# Mutations in a nanobody designed against ribosomal protein uS9c

The nanobody covered a largely helical surface of small ribosomal subunit protein uS9c from Bryopsidineae, where aromatic and aliphatic side chains lay among charged ones. All structures and binding effects described here, however plausible, were computed and not measured.

Target sequence: MLSKIGRRKTAIANVLIYEGNGEIVINDLDLETYMQYNPFCIHLINKPFSILGLEGKYRTIIKVSGGGLVGQAEASLLAVARVLEKLNPSYRLILKNKGYLTQNAREKERRKYGLKKARKAPQFSKR

Starting nanobody: QVQLVESGGGSVQAGGSLRLSCAASGSTLSTYAVGWFRQAPGKEREGVAALVASYDFTYYADSVKGRFTVSLDNAKNTVYLQMNSLKPEDTALYYCAAVRSLDGNPLEPESYDYWGQGTQVTVSA

This is the structural model for those sequences.
């Protein structure tokens, strides 16, 4: 039973992983329900398991706070990757090469932008 | 700021193939999410396919899975939609769209900031 924290912007994720049947629970809801069936958010959280061939092997409990759904999903990805690395150090190379162990995975994107657009859309929080 | 120009539309018989292109200028698409949308006369615009380049994720509407493929050519800064086994129901005006930071569902039009003018695809029986 291993626990790690991930952060993305204002989002914070605390992830606990132990042997199980592949179920992922976020703030007491199943993954799909919590992420409002957003396939990108669901994809982000599943990705560390799929690239390591670990589908169905663990039960994952995630507590998230702050930010929006995409930020929370990205924070969860980082936290999951950190737990999996601690669980088996041989996973580190694969996870590091995909950029899942660092918060600065977006450094190129941010530098290229320079500035945000003149008008930003309102934040529409979804259930 | 990115500008998008679609091309490759046309008329084709059912069962045929077309490849749509979305050429971008002003910014590199490799840092964007790019989506393909279509609108048939009298219908609402719907998501067809999407690609999130930074994660190498792709998404497809159920109606096109197995027939359409989205891909990115970084050297040409162009996203393609390969459309195979075309059906009359695929007849529509096809749009390319892009957003720097996807913060929503990749197949929903509201997730995208930049839009092309569209290219017509007509599939005859």
């Amino acid at each position: 039973m291993l626990s790690k924290i991930g952060r993305r912007k204002t989002a914070i994720a605390n992830v606990l992983i132990y042997e199980g049947n592949g179920e992922i629970v976020i703030n007491d809801l199943d993954l799909e329900t919590y992420m409002q069936y957003n396939p990108f958010c669901i994809h982000l959280i599943n990705k560390p398991f799929s690239i390591l061939g670990l589908e169905g092997k663990y039960r994952t409990i995630i507590k998230v706070s702050g930010g929006g759904l995409v930020g929370q999903a990205e924070a969860s990805l980082l936290a999951v990757a950190r737990v999996l690395e601690k669980l088996n150090p041989s996973y580190r190379l694969i996870l590091k090469n995909k950029g899942y162990l660092t918060q600065n995975a977006r450094e190129k994107e941010r530098r290229k932008y320079g500035l945000k657009k003149a008008r930003k859309a309102p934040q529409f929080s979804k259930r | 700021q990115v500008q998008l120009v679609e091309s490759g539309g046309g008329s084709v018989q059912a069962g045929g193939s077309l490849r749509l292109s979305c050429a971008a200028s002003g910014s590199t698409l490799s840092t964007y999410a790019v989506g393909w949308f279509r609108q048939a006369p009298g219908k609402e615009r719907e998501g067809v396919a999407a690609l999130v380049a930074s994660y190498d994720f792709t998404y497809y509407a159920d109606s096109v899975k197995g027939r359409f493929t989205v891909s990115l050519d970084n050297a040409k800064n162009t996203v393609y939609l390969q459309m195979n086994s075309l059906k009359p129901e695929d007849t529509a005006l096809y749009y390319c769209a892009a957003v720097r930071s996807l913060d929503g569902n990749p197949l929903e039009p509201e997730s995208y900031d930049y839009w092309g003018q569209g290219t017509q695809v007509t599939v005859s029986a």

Residues were numbered sequentially along each chain, without an antibody scheme. Initially, target Phe40 was surrounded by binder Val52, Tyr55, Phe57 and Tyr59 from the CDR2 loop and Leu102 and Pro106 from CDR3. Each variant was made from the running best and compared with it. Mutations always refer to the binder.

1. The first variant changed Phe57 to Tyr, Arg100 to Glu and Leu102 to Tyr. Phe57 had rested against target Phe40, His43, Leu44 and Lys47, while in CDR3 Arg100 had grazed target Glu109 and Leu102 had met Phe40. The predicted verdict was a gain, and all three mutations were carried forward. In a shifted pose, Tyr57 contacted target Pro39, Phe40 and His43 and hydrogen-bonded to the Phe40 backbone, Tyr102 stayed on Phe40, and Glu100 had no steady partner. Binder Asp56 gained a salt bridge to target Lys47, and Tyr55 a backbone hydrogen bond to His43, although binder Tyr59 left His43 and binder Asn105 left Pro39. The new polar bonds may have outweighed these losses, but no mutation could be credited alone.

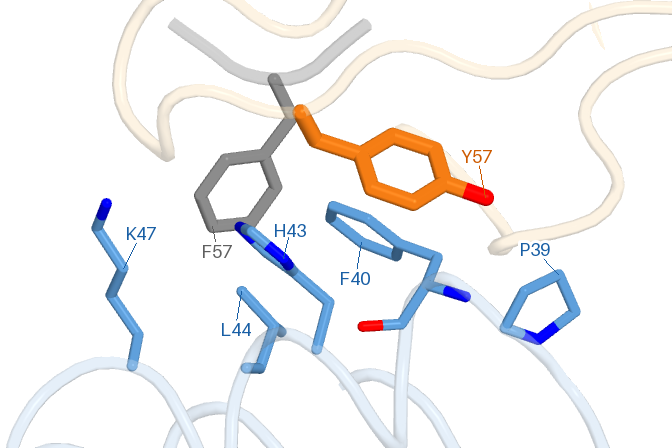
Phe57 to Tyr, with the old side chain gray, the new one orange, and target Pro39, Phe40, His43, Leu44 and Lys47 blue. The close-ups each come from a single predicted structure, whose polar contacts are dashed; only those that persist from model to model count as bonds in the text.

2. Next came Tyr55 to Arg, Tyr57 to Met and, in CDR3, Asn105 to Gln. Tyr55 had nestled among target Phe40, Leu44, Leu77 and Tyr100 and hydrogen-bonded to Glu74; Tyr57 had bonded to the Phe40 backbone, and Asn105 had brushed target Asn38. Introducing these mutations greatly decreased predicted affinity. No reliable pose emerged, possibly because charged arginine suited the mostly hydrophobic surroundings of position 55 poorly.

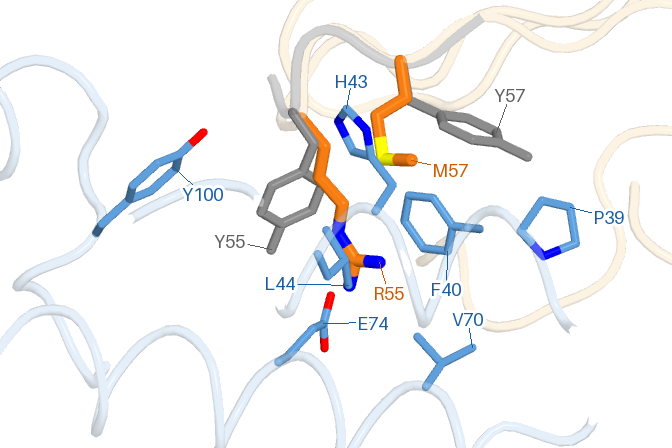
Tyr55 to Arg and Tyr57 to Met, overlaid on the earlier pose near target Phe40, His43, Leu44 and Glu74.

3. This variant combined Thr28 to Asn in CDR1 with Tyr102 to Phe and Asp103 to Glu in CDR3. Thr28 had lacked a steady contact, Tyr102 had leaned on target Phe40, and Asp103 had just reached target Val70. Computed affinity was far lower than that of the running best. The pose shifted, yet Phe102 retained Phe40, Glu103 formed a salt bridge with target Lys9, and binder Tyr55 added packing against target Glu74. These contacts did not explain the loss.

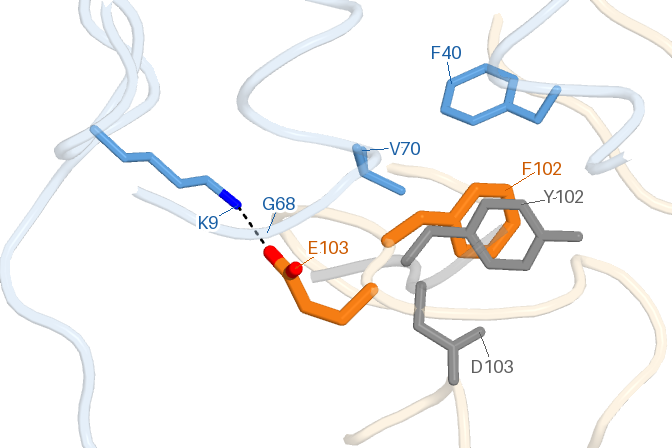
Asp103 to Glu and Tyr102 to Phe, with target Lys9, Phe40 and Val70.

4. Asp56 to Glu, Tyr57 to Phe and Gly104 to Arg were tried together. Asp56, in CDR2, had paired with target Lys47 and Lys98, Tyr57 had bonded to the Phe40 backbone, and Gly104, in CDR3, had made a backbone hydrogen bond to target Asn38. Binding was predicted to deteriorate sharply, and the binder could not be placed with confidence. Removing the tyrosine hydroxyl, lengthening the acid or crowding the glycine site could each have contributed.

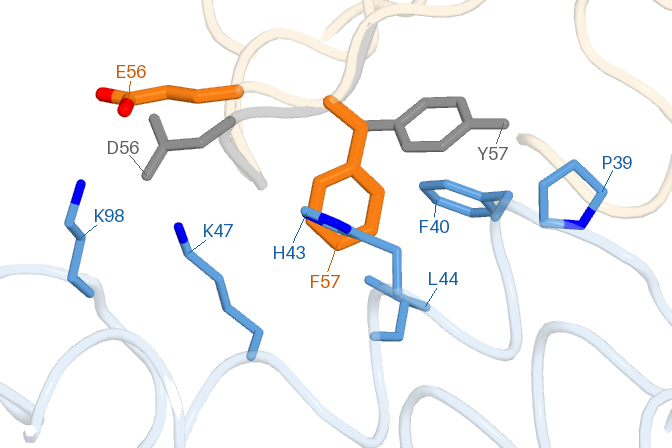
Tyr57 to Phe and Asp56 to Glu, overlaid on the earlier pose near target Phe40, Lys47 and Lys98.

5. Three CDR2 tyrosines changed: Tyr55 to Phe, Tyr57 to Leu and Tyr59 to Trp. On the target, Tyr55 had bonded to Glu74, Tyr57 had covered Pro39, Phe40 and His43, and Tyr59 had rested on Pro39. With these mutations, the modelled binder held the target much less firmly. Its position was uncertain. Since all three hydroxyls were gone, hydrophobic bulk alone may have been insufficient here, although the side chains' shapes also changed.

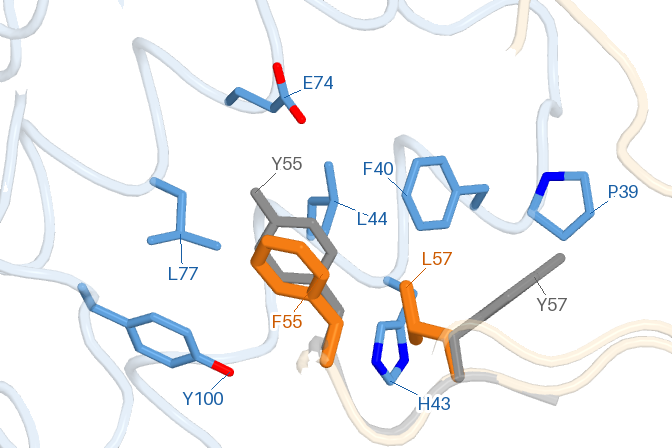
Tyr55 to Phe and Tyr57 to Leu, overlaid on the earlier pose near target Pro39, Phe40 and Glu74.

6. Tyr55 to Phe was then combined with Asp103 to Ile and Gly104 to His. Tyr55 and Gly104 had hydrogen-bonded to target Glu74 and Asn38, respectively, and Asp103 had skimmed Val70. The computed verdict was a large loss, with no dependable pose. Phenylalanine could not donate a side-chain hydrogen bond to Glu74, a plausible cost that was inseparable from the CDR3 changes.

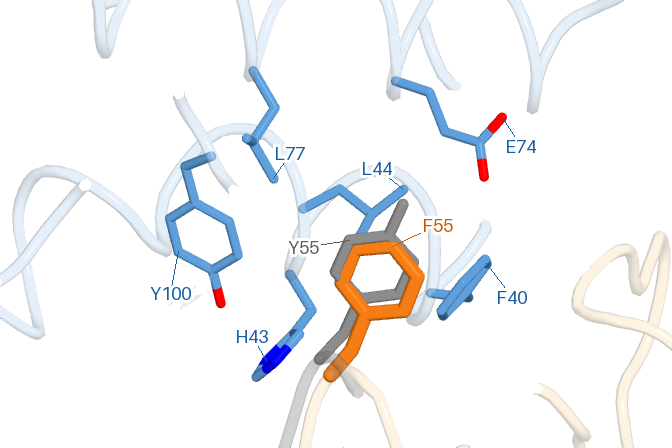
Tyr55 to Phe, overlaid on the earlier pose among target Phe40, Leu44, Glu74, Leu77 and Tyr100.

7. The next mutations were Asp56 to Ala, Tyr57 to Glu and Asp103 to Phe. Asp56 had bridged target Lys47 and Lys98, Tyr57 had lain over Pro39, Phe40 and His43, and Asp103 had lightly touched Val70. Introducing them lowered expected affinity substantially and left the pose unresolved. An acid at position 57 probably could not replace both the aromatic ring and the neighbouring salt bridges.

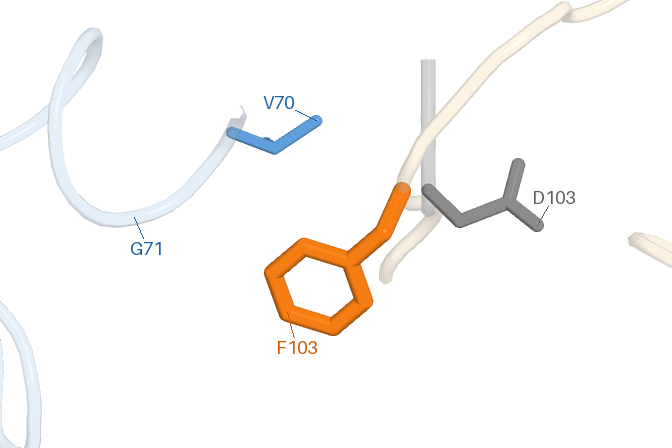
Asp103 to Phe, overlaid on the earlier pose beside target Val70 and Gly71.

8. Two reversions, Tyr57 to Phe and Tyr102 to Leu, accompanied Gly104 to Arg. Both tyrosines had contacted target Phe40, and Gly104 had bonded to Asn38. Relative to the running best, predicted affinity was much lower. In a different pose, Phe57 and Leu102 recovered their starting contacts, while Arg104 only grazed target Asn38 and Val70. Losing the hydrogen bonds from positions 57 and 104 offered a likely explanation.

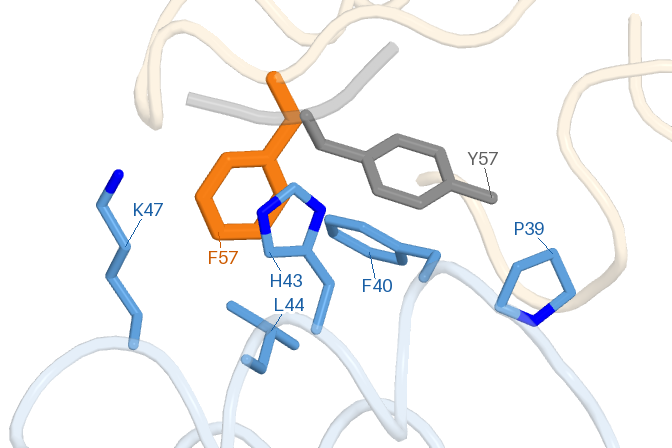
Tyr57 to Phe, with target Pro39, Phe40, His43, Leu44 and Lys47.

9. Ser54 to Lys in CDR2 was joined by Ser101 to His and Glu110 to Gly in CDR3. Ser54 had brushed target Tyr100, and the other two had made no steady contact. Binding was predicted to improve, and this variant became the running best. The pose shifted: Lys54 made a backbone hydrogen bond to target Tyr100, and His101 lightly touched target Arg8, Lys9 and Asn104, while Gly110 had no partner. Tyr57 lost its bond to the Phe40 backbone, but binder Glu100 now formed a salt bridge with target Arg106. The benefit may have come from this resettling as much as from any new side chain.

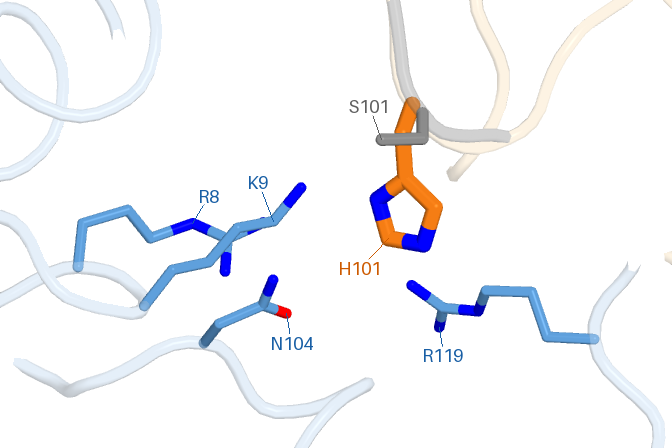
Ser101 to His, with the old binder overlaid on the new pose near target Arg8, Lys9 and Asn104.

10. The following variant carried Tyr57 to Met, Glu100 to Ser and Asp113 to Asn. Tyr57 had covered target Pro39, Phe40 and His43, Glu100 had paired with target Arg106, and Asp113, in CDR3, had no steady partner. With these mutations, the binder was predicted to hold the target far less firmly. No trustworthy pose resulted, perhaps because an aromatic face and a salt bridge were removed together.

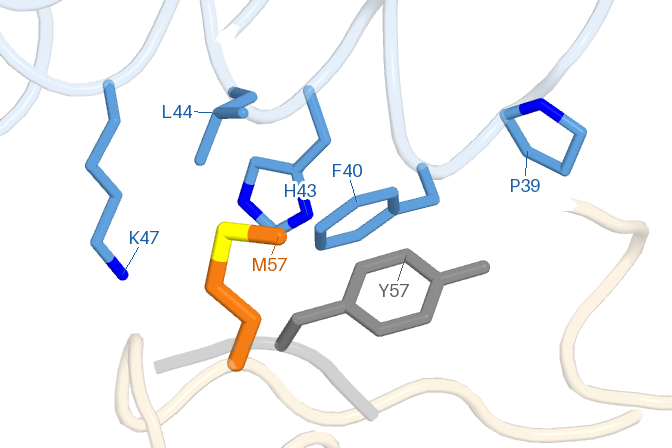
Tyr57 to Met, with target Pro39, Phe40 and His43.

11. Val52 to Leu was tested with Glu100 to Leu and Glu108 to Asn. Val52 had abutted target Phe40 and Glu100 had engaged Arg106, whereas Glu108, in CDR3, had made no lasting contact. The predicted verdict was a heavy loss. Leu52 still met Phe40 in a shifted pose, but neither Leu100 nor Asn108 had a steady partner, and Tyr55 lost its hydrogen bond to target Glu74. The missing salt bridge probably mattered, and the larger Leu52 may have displaced CDR2.

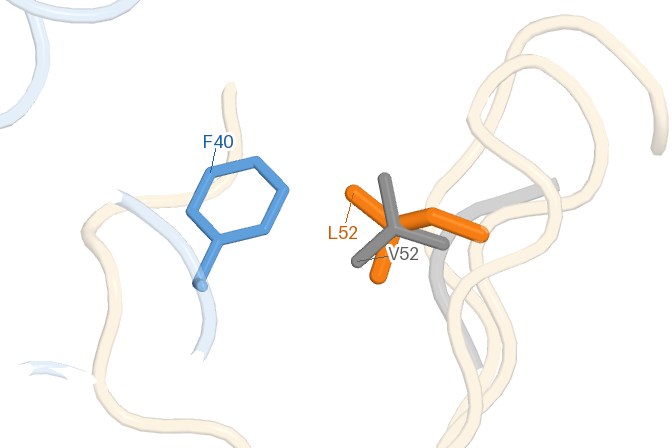
Val52 to Leu, beside target Phe40.

12. Another variant changed Tyr55 to Leu, Asp56 to Ile and Tyr102 to Met. Both tyrosines had touched target Phe40, Tyr55 also bonding to Glu74, and Asp56 had paired with Lys47 and Lys98. Introducing these mutations markedly decreased computed affinity, and no pose was convincing. The nonpolar replacements could supply neither the side-chain hydrogen bond nor the salt bridges, which likely contributed.

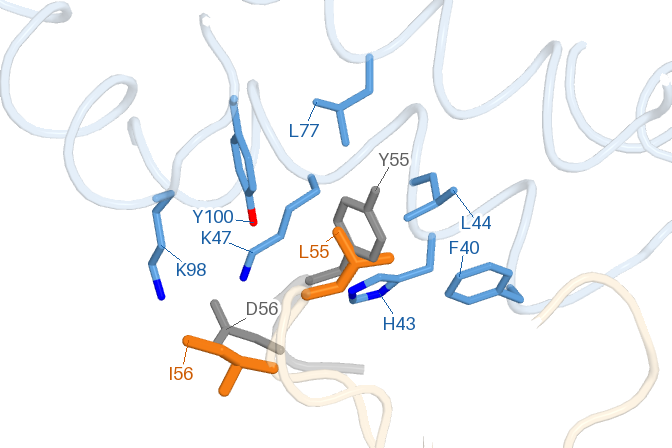
Tyr55 to Leu and Asp56 to Ile, overlaid on the earlier pose near target Phe40, Leu44, Lys47 and Lys98.

13. Tyr55 to Ala, Tyr57 to Asn and Glu108 to Leu followed. Between them, the tyrosines had covered target Pro39, Phe40, His43, Leu44, Leu77 and Tyr100, while Glu108 had lacked a partner. Expected affinity was far below that of the running best, and the binder's placement was unreliable. Two small side chains presumably left much of this hydrophobic patch uncovered.

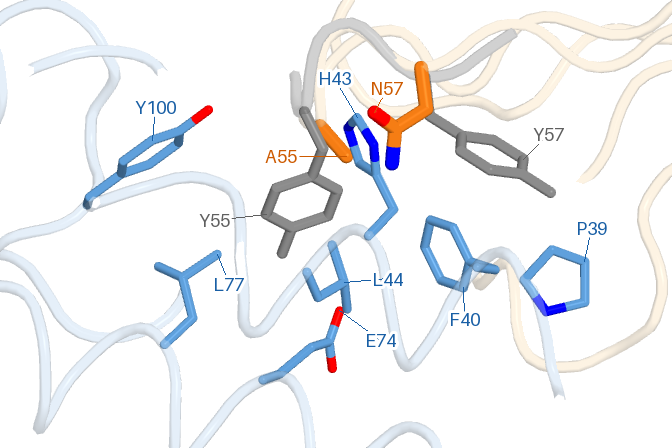
Tyr55 to Ala and Tyr57 to Asn, overlaid on the earlier pose near target Phe40, His43, Leu44 and Tyr100.

14. Tyr57 to Leu was combined with Glu100 to Arg and His101 to Asp. On the target, Tyr57 had contacted Pro39, Phe40 and His43, Glu100 had paired with Arg106, and His101 had skirted Arg8, Lys9 and Asn104. Modelled binding deteriorated severely, without a credible pose. Repulsion between binder Arg100 and target Arg106 was one possible cause, and loss of the ring at position 57 another.

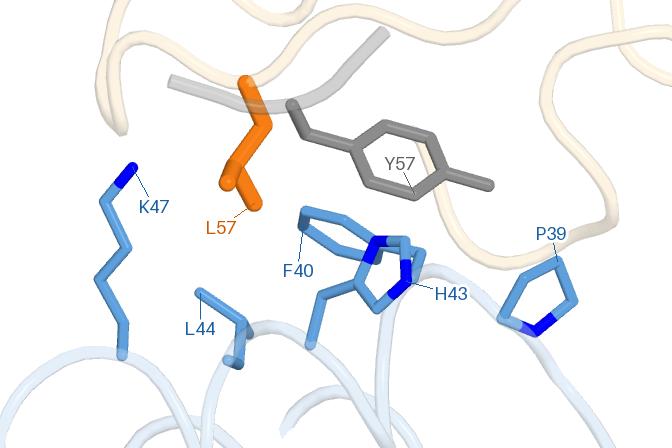
Tyr57 to Leu, with target Pro39, Phe40 and His43.

15. The next set comprised Asp56 to Glu, Tyr57 to Phe and His101 to Ser. Asp56 had bridged target Lys47 and Lys98, Tyr57 had sat against Pro39, Phe40 and His43, and His101 had made only glancing contacts. With these mutations, the binder was expected to hold the target much less firmly. No pose could be assigned confidently. Because the acid and the ring were both preserved, side-chain length or the hydroxyl may have mattered, though a role for His101 could not be excluded.

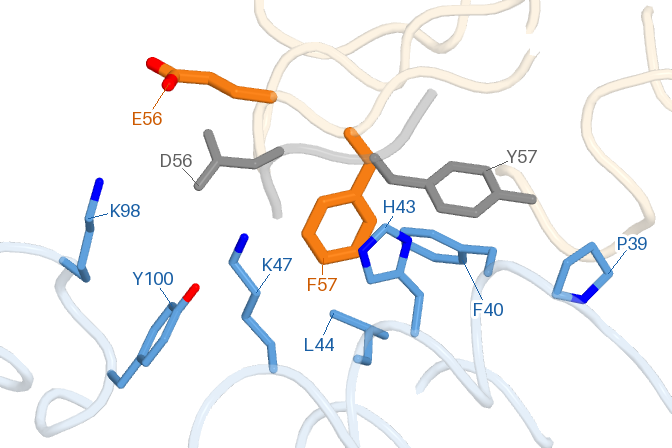
Tyr57 to Phe and Asp56 to Glu, with target Phe40, His43, Lys47 and Lys98.

16. Lys54 to Asp was tried with Gly104 to Tyr and Glu108 to His. Lys54 and Gly104 had made backbone hydrogen bonds to target Tyr100 and Asn38, respectively, and Glu108 had no regular contact. The computed verdict was a large loss, and the complex had no well-defined arrangement. Glycine permits tight turns and close approach, so a bulky tyrosine may have disturbed CDR3; the charge reversal at position 54 was also a candidate.

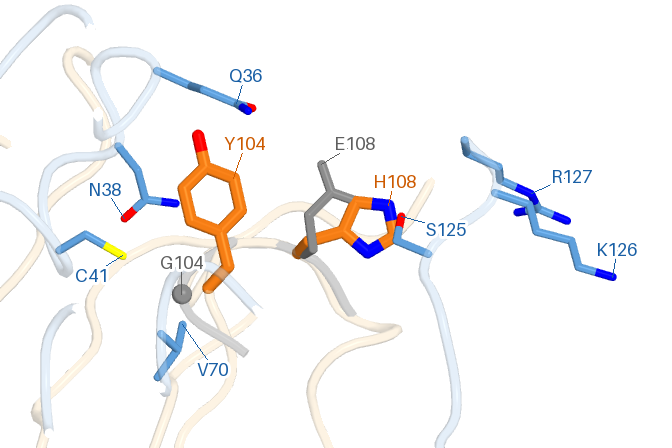
Gly104 to Tyr and Glu108 to His, overlaid on the earlier pose near target Asn38, Val70, Lys126 and Arg127.

17. Tyr57 to Phe, His101 to Ser and Gly104 to Arg were made together. Tyr57 had covered target Pro39, Phe40 and His43, His101 had grazed target Arg8, Lys9 and Asn104, and Gly104 had bonded to target Asn38. Introducing these mutations strongly decreased predicted affinity and gave no reliable pose. Asp56 was intact here, so the missing hydroxyl and crowding at position 104 were plausible causes, although neither was isolated.

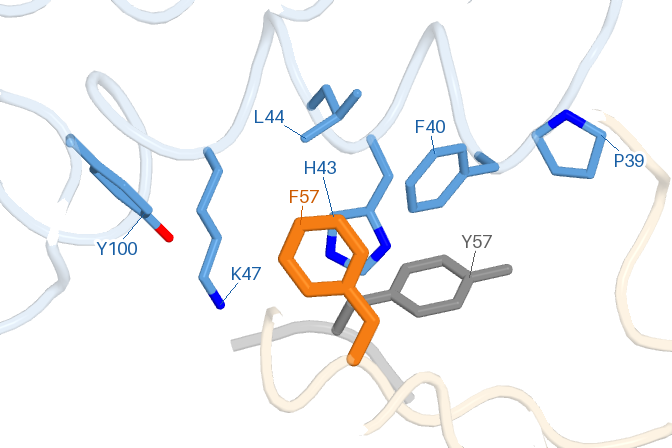
Tyr57 to Phe, with target Pro39, Phe40, His43 and Tyr100.

The best design overall was variant 9, which had a confidently modelled interface and was predicted to bind far better than the starting nanobody. It carried Ser54 to Lys, Phe57 to Tyr, Arg100 to Glu, Ser101 to His, Leu102 to Tyr and Glu110 to Gly.

Final sequence: QVQLVESGGGSVQAGGSLRLSCAASGSTLSTYAVGWFRQAPGKEREGVAALVAKYDYTYYADSVKGRFTVSLDNAKNTVYLQMNSLKPEDTALYYCAAVEHYDGNPLEPGSYDYWGQGTQVTVSA

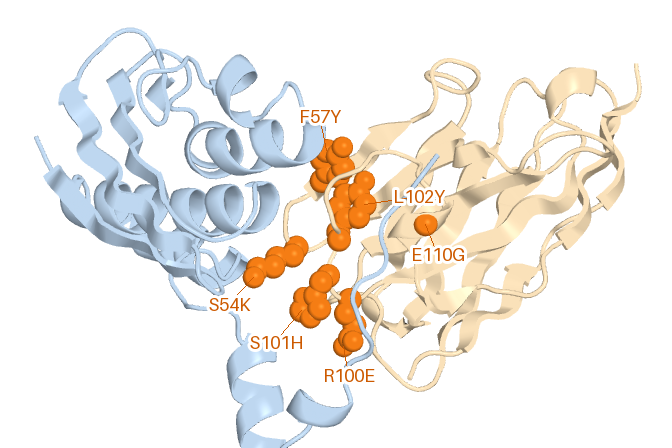
The final complex, with the target pale blue, the binder pale orange and side chains that differ from the start as orange spheres.

The predictions favored a largely aromatic enclosure of target Phe40, built from binder Val52, Tyr55, Tyr57 and Tyr102, with Tyr59 on the adjacent target Pro39. Tyrosine appeared especially suited to position 55, where it could both cover hydrophobic residues and hydrogen-bond to target Glu74. Around this core, they favored acids facing basic residues: binder Asp56 against target Lys47 and Lys98, and binder Glu100 against target Arg106. Backbone hydrogen bonds from binder Lys54 to target Tyr100 and from binder Gly104 to target Asn38 completed the interface.

Because mutations always came in groups, these preferences remained inferences. Within that limit, the predictions argued against replacing the interface tyrosines, even with phenylalanine, against lengthening Asp56 or removing either paired acid, and against placing a bulky side chain at binder position 104.